Engineer: The target is a DUF2190 family protein from Ignavibacteria.

Target sequence: MKTEQPILITSIKAAADFSNSKNIFIGFDGNTCGNGVKALGVLNANTAQNEQTPVTTSGIALVLSGAAVSLGDKLQSNASGKAITFASGEANGYALDAATGADELIRVKLI

Starting binder: ADYKDIKRDIIKDAKKVLIAEGLSPKLAKKVVKKAIKIKAFSELLRKAASRLRSIQYYRAFIQLVRNVAQDELDAA

A model of the two together, with the target as the first chain:
């Protein structure tokens, strides 16, 4: 069983409807984090648009994979705020679990 | 501790934090009532309660309430 170990969870106003988006990267503008963009952190609870939403900014977070990743991979956000193996832009963490494909929860050491 | 007791204590503490930061008791009560209706509140509370002594989720709730207070002040 994979568990998160958050150090700091902050709050930001949700710029979109995150009613089914727990565990994606969230950008500094409170929207889904873009492809290769530096995230503020990871959405810790489903949240309605324009409400304050909890975002894990440091520690170990659970993040949905966007594709297969290997243990230890440096990770970026894809366009849907999901973790993929780093290719370009900004890295948001390192994988503590492998994923065999998209939409798997993995532990990510946040940077 | 019972879930309802933890919920009561968290709400009480949030109100105290707002008052200590300069809100009137009336406004602090209004803000806390607003914060507990936010969709994320129940999940943060469950995480705080189910992860006994999980200070990080407790602090997350308090910060959420502080930002709801700021939203209320900005909207006034």
């Amino acid at each position: 069983m994979k568990t998160e170990q958050p150090i700091l969870i902050t709050s930001i106003k949700a710029a979109a409807d995150f009613s089914n988006s727990k565990n994606i990267f969230i950008g500094f503008d409170g929207n889904t984090c873009g492809n290769g963009v530096k995230a503020l952190g990871v959405l810790n609870a489903n949240t309605a648009q324009n409400e304050q939403t909890p975002v894990t900014t440091s520690g170990i977070a659970l993040v949905l994979s966007g594709a297969a990743v290997s243990l230890g991979d440096k990770l970026q956000s894809n366009a849907s705020g999901k973790a993929i193996t780093f290719a370009s832009g900004e890295a948001n963490g390192y994988a503590l679990d492998a994923a065999t494909g998209a939409d798997e929860l993995i532990r990510v050491k946040l940077i | 501790a019972d879930y309802k007791d933890i919920k009561r204590d968290i709400i009480k503490d949030a109100k105290k934090v707002l008052i200590a930061e300069g809100l009137s008791p009336k406004l602090a009560k209004k803000v806390v009532k607003k914060a507990i209706k936010i969709k994320a509140f129940s999940e943060l509370l469950r995480k705080a309660a189910s992860r006994l002594r999980s200070i990080q989720y407790y602090r997350a709730f308090i910060q959420l309430v502080r930002n709801v207070a700021q939203d209320e002040l900005d909207a006034a």

Analyst: Every structure and outcome here is computed, and none is measured.

Engineer: Is the binder variant E43K/Q63R predicted to strengthen or weaken binding?

Analyst: Predicted to weaken it, leaving no reliable bound arrangement. The binder's Glu43 forms a salt bridge with target Lys22, so a lysine there may be repelled, though Q63R could contribute too.

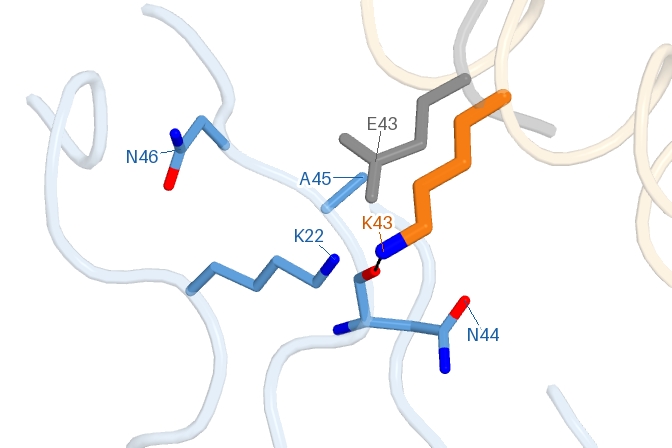
E43K is shown with the old side chain gray, the new one orange, and target Lys22, Asn44, Ala45 and Asn46 blue. These views use one predicted model apiece and draw its polar contacts as dashes; some don't hold up in repeat predictions, and the text doesn't count them.

Engineer: What's the likely effect of Y57T/N67H?

Analyst: Likely a loss in binding, with the binder's placement uncertain. Its Tyr57 hydrogen-bonds to target Glu4 and rests against Pro6 and Ile9, which threonine is probably too short to match. Replacing binder Asn67 also risks hydrogen bonds to target Ser11 and Gln52.

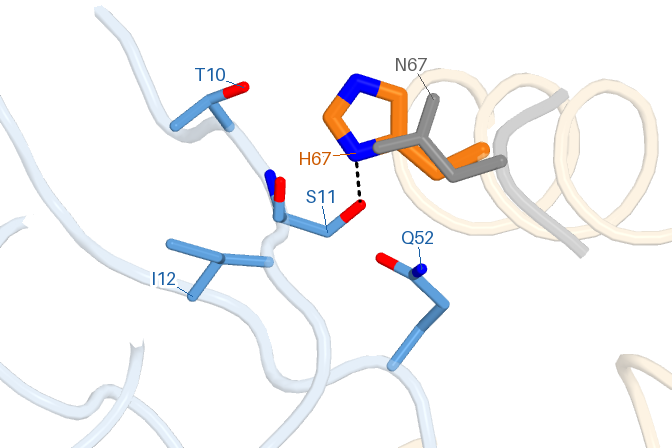
N67H is shown near target Ser11 and Gln52.

Engineer: After L44V/Y57S/D71Y, does the binder attach better?

Analyst: No, it is predicted to attach less well and cannot be placed reliably. The replacements shorten side chains lying against target Pro54, Pro6 and Ile9, and remove the charge paired with target Lys13. Any of these could matter.

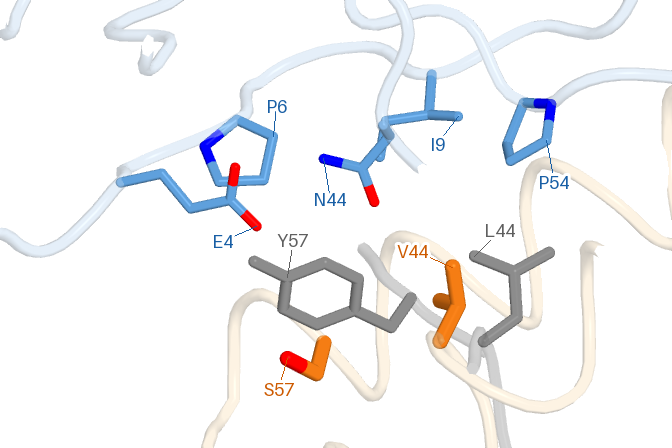
Y57S and L44V appear with target Glu4, Pro6, Ile9 and Pro54.

Engineer: I'm worried A40T/R51P might wreck binding. Should I be?

Analyst: Yes, binding is predicted to worsen, and no clear docking emerges. Binder Ala40 sits against target Pro54, where branched threonine may crowd it. Proline could also distort the binder's loop.

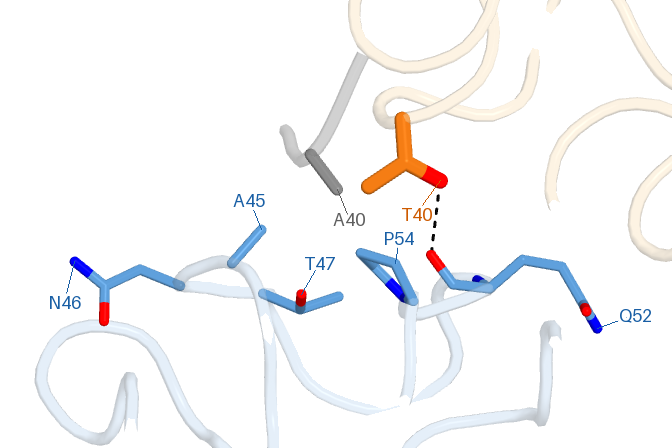
A40T is shown among target Thr47, Gln52 and Pro54.

Engineer: Is D13K/L64M predicted to strengthen or weaken binding?

Analyst: Predicted to strengthen it greatly, so this becomes the baseline. In the binder's fourth helix, Leu64 meets target Gln52, while flexible methionine also reaches Ser11, Thr53 and Pro54. That broader fit across the target's strands is a plausible cause, although D13K, without lasting target contact, may contribute.

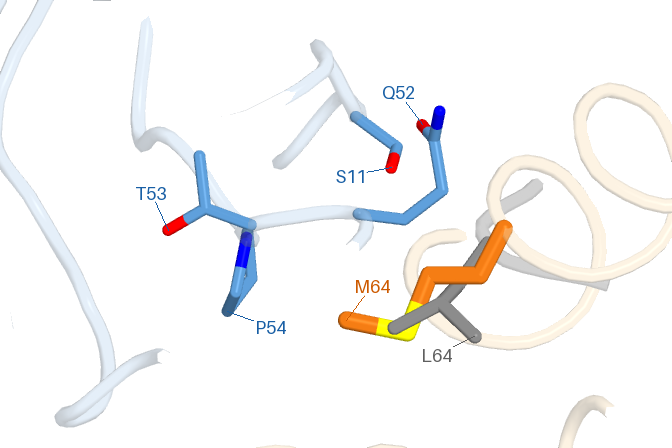
L64M appears with target Ser11, Gln52, Thr53 and Pro54.

Engineer: What's the likely effect of P25K/I38R/V68L?

Analyst: Likely no real change, so the baseline stays. Arg38, in a binder loop, adds a salt bridge to target Glu51, but neighbouring binder Lys39 leaves target Ser19, Asn46 and Thr47, perhaps offsetting it. Binder position 25 stays off the interface, and 68 only grazes it.

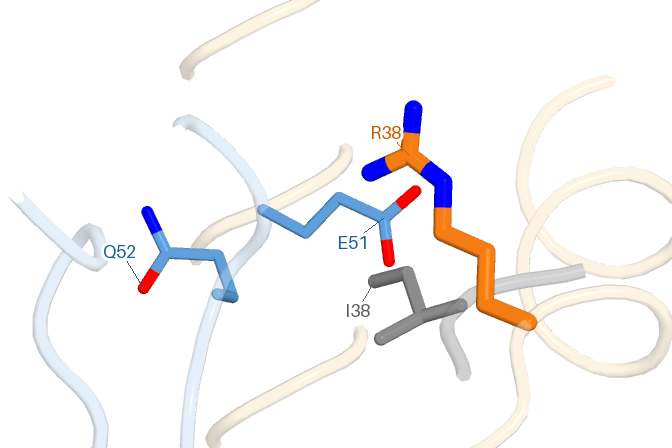
I38R is shown beside target Glu51 and Gln52.

Engineer: Does P25K/I38R/R51S make the binder attach better?

Analyst: Yes, it is predicted to, and it becomes the baseline. The bridge to target Glu51 appears again, and binder position 51 stops brushing target Glu4. The binder also gains hydrogen bonds to target Asn46 and Ser11. Compared with the previous variant, the benefit points to adding R51S, omitting V68L, or both.

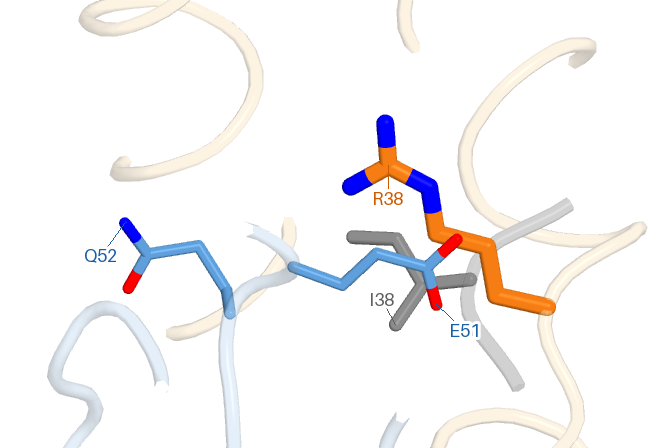
I38R appears with target Glu51 and Gln52.

Engineer: Should I worry that A40S/Q63R/D71P might wreck binding?

Analyst: Yes, binding is predicted to worsen. Binder Ser40 meets target Thr47 and binder Arg63 hydrogen-bonds to target Ile9's backbone, but D71P removes the links to target Lys13 and Gln52. Proline may also disrupt the fourth helix.

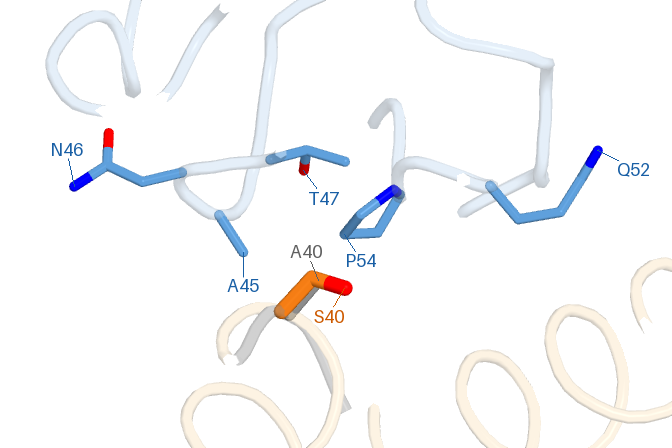
A40S is shown near target Ala45, Thr47 and Pro54.

Engineer: Is K47T/R53W/D71W predicted to strengthen or weaken binding?

Analyst: Predicted to weaken it. Threonine loses binder Lys47's salt bridge to target Glu4 and hydrogen bonds to Asn44. Binder Trp71 leans on target Lys13 without pairing its charge, and binder Trp53 finds no steady partner. The bridge to target Lys22 goes too, so lost charge pairing is a likely cause.

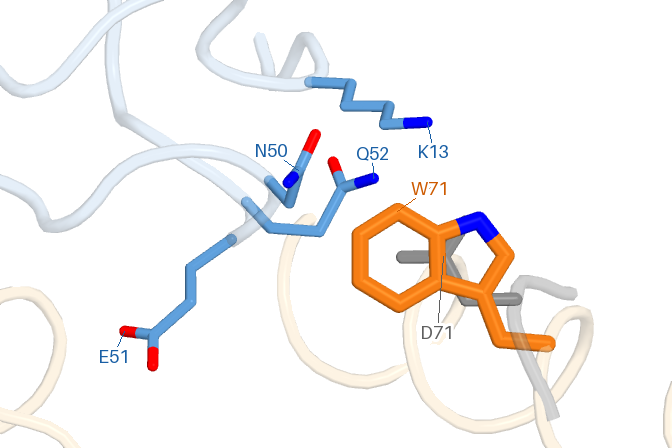
D71W appears with target Lys13, Glu51 and Gln52.

Engineer: What's the likely effect of E43D/A60K/V68M?

Analyst: Likely a large loss in binding, with no dependable bound structure. Binder Ala60 lies against target Ile9, a poor setting for a long, charged lysine, and the shorter Asp43 may struggle to reach target Lys22. Neither effect can be separated from V68M.

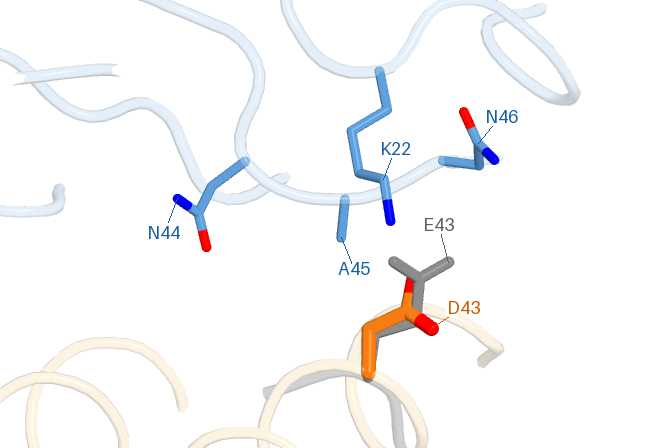
E43D is overlaid on the baseline's pose near target Lys22 and Ala45.

Engineer: After L52D, does the binder attach better?

Analyst: Yes, in the prediction, and this becomes the baseline. Neither side chain at this loop position steadily touches the target, and a hydrogen bond to target Asn46 disappears, so the contacts don't explain the gain.

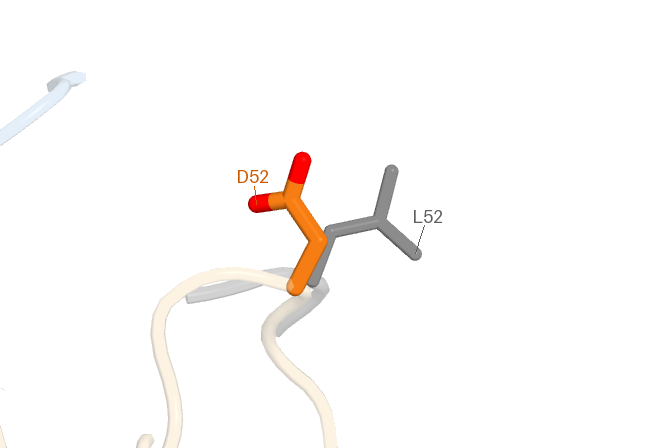
L52D is shown with no target residue close enough to draw.

Engineer: I'm worried about Y57I. Should I be?

Analyst: Yes, binding is predicted to worsen. Isoleucine only skims target Ile9, losing tyrosine's contact with target Pro6 and hydrogen bond to Glu4. This lone replacement suggests the site suits a long aromatic side chain with a polar tip.

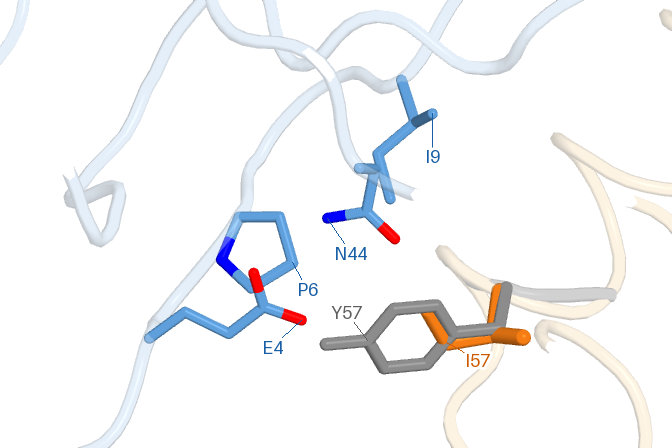
Y57I appears with target Glu4, Pro6 and Ile9.

Engineer: Is E43K/K47R/R53M predicted to strengthen or weaken binding?

Analyst: Predicted to weaken it. The salt bridges to target Lys22 and Glu4 vanish, even though binder Arg47 stays positive and still bonds to target Asn44. Binder Met53 settles against target Gln5 and Pro6, apparently without compensating.

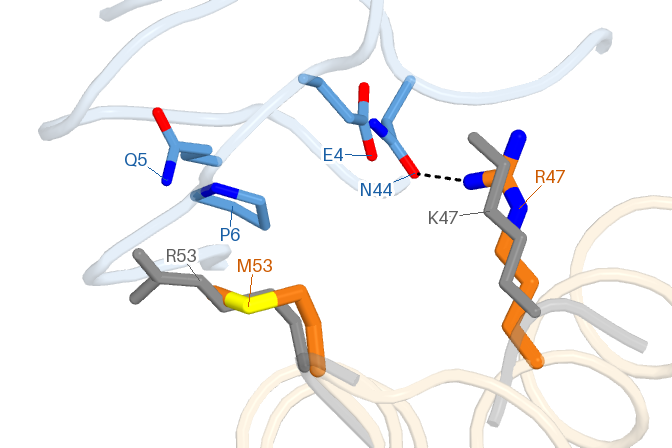
K47R and R53M are shown with target Glu4, Gln5, Pro6 and Asn44.

Engineer: What's the likely effect of R38L/N67E/D71N?

Analyst: Likely no real change, and the baseline stays. The binder loses salt bridges to target Glu51 and Lys13 and hydrogen bonds to Ser11 and Gln52. Its Lys39 returns to target Ser19, Asn46 and Thr47, which may compensate, so those polar links seem replaceable.

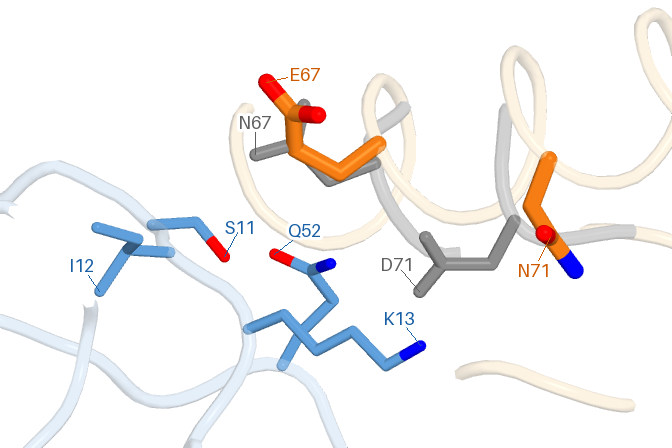
N67E and D71N appear near target Ser11, Lys13 and Gln52.

Engineer: Does the binder attach better with F41T/N67H?

Analyst: No, it is predicted to attach far less well. Binder His67 keeps asparagine's partners but loses the bond to target Ser11's backbone, while binder Met64 slips off target Ser11 and Thr53. Binder Phe41 has no lasting target contact, so shrinking it might unsettle the binder's own fold.

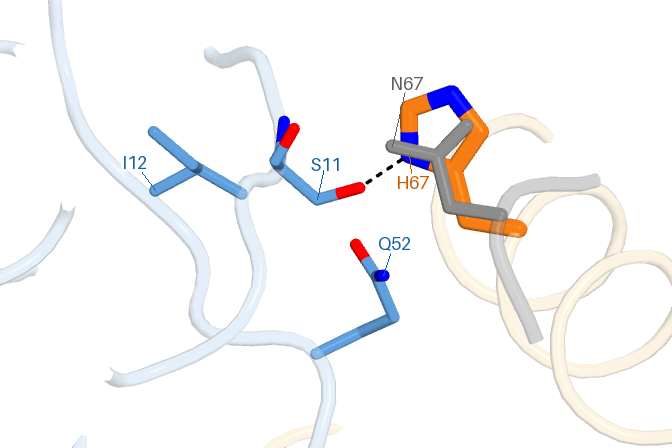
N67H is shown with target Ser11, Ile12 and Gln52.

Engineer: Should I worry that E21L/S42K/V68L might wreck binding?

Analyst: No, it is expected to enhance it, and becomes the baseline. Binder positions 21 and 42 make no steady target contact, and Leu68 touches target Gln52 less than valine does. Binder Ala40 gains contact with target Thr47, but the contacts offer no clear explanation.

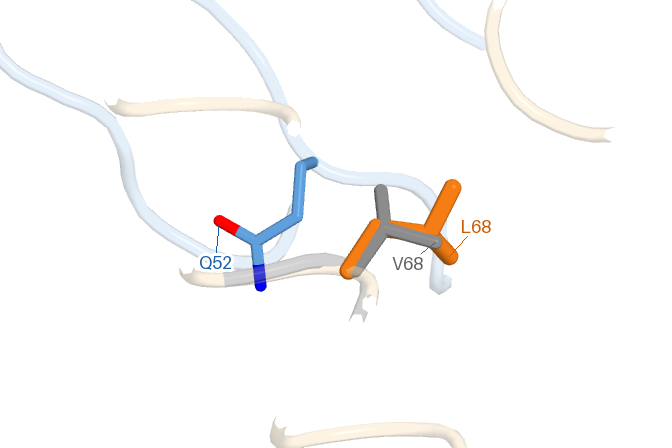
V68L appears beside target Gln52.

Engineer: Is R53N predicted to strengthen or weaken binding?

Analyst: Neither; predicted binding stays about the same, and the baseline holds. Binder position 53 leaves target Pro6, and binder Gln56 leaves target Ile7, suggesting that these contacts add little.

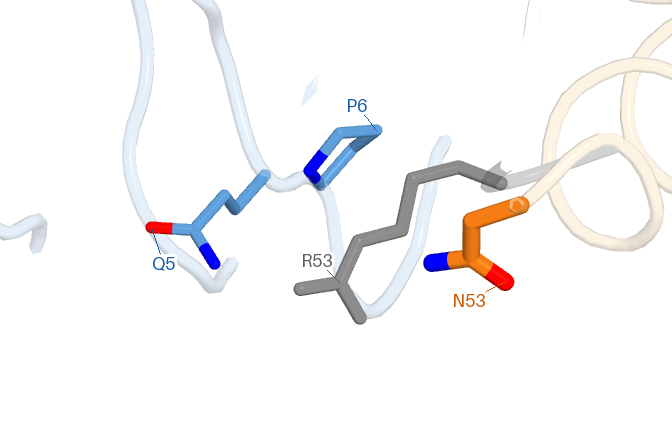
R53N is shown near target Gln5 and Pro6.

Engineer: Which design is best overall?

Analyst: The one carrying D13K/E21L/P25K/I38R/S42K/R51S/L52D/L64M/V68L. It is predicted to bind far better than the start, with a confidently modelled interface.

Final binder: ADYKDIKRDIIKKAKKVLIALGLSKKLAKKVVKKAIKRKAFKELLRKAASSDRSIQYYRAFIQMVRNLAQDELDAA

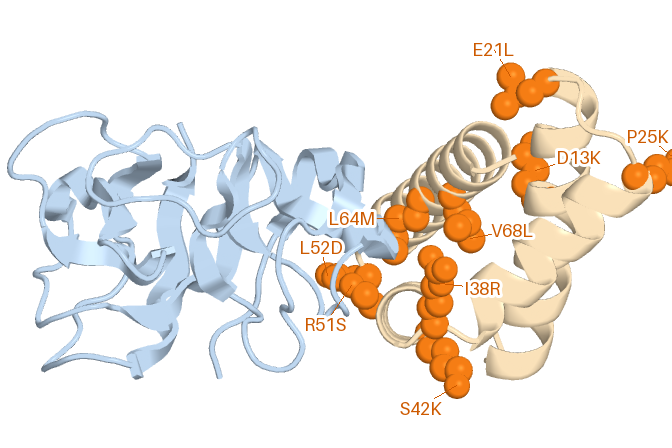
The whole complex shows the target pale blue, the binder pale orange, and side chains changed from the start as orange spheres.

Engineer: What does this target want from a binder?

Analyst: The predictions favor complementary charges on the binder's third helix: Glu43 facing target Lys22, and Lys47 reaching target Glu4 and Asn44. Nearby, the binder's small Ala40 meets target Thr47, and its nonpolar Leu44 covers target Pro54.

On the fourth helix, they favor aromatic Tyr57 against target Glu4, Pro6 and Ile9, small Ala60 against target Ile9, and flexible Met64 between target Ser11 and Pro54. The binder's Arg38, Asn67 and Asp71 add polar links to target Glu51, Ser11, Gln52 and Lys13, though one combined replacement of them is tolerated.

The predictions argue against shrinking binder Tyr57. More tentatively, since these replacements come in groups, they discourage reversing the charge at binder position 43, shortening Lys47 or Phe41, putting lysine at 60, or introducing proline near the interface. Positions outside the interface also deserve attention, as the predicted gain from L52D shows.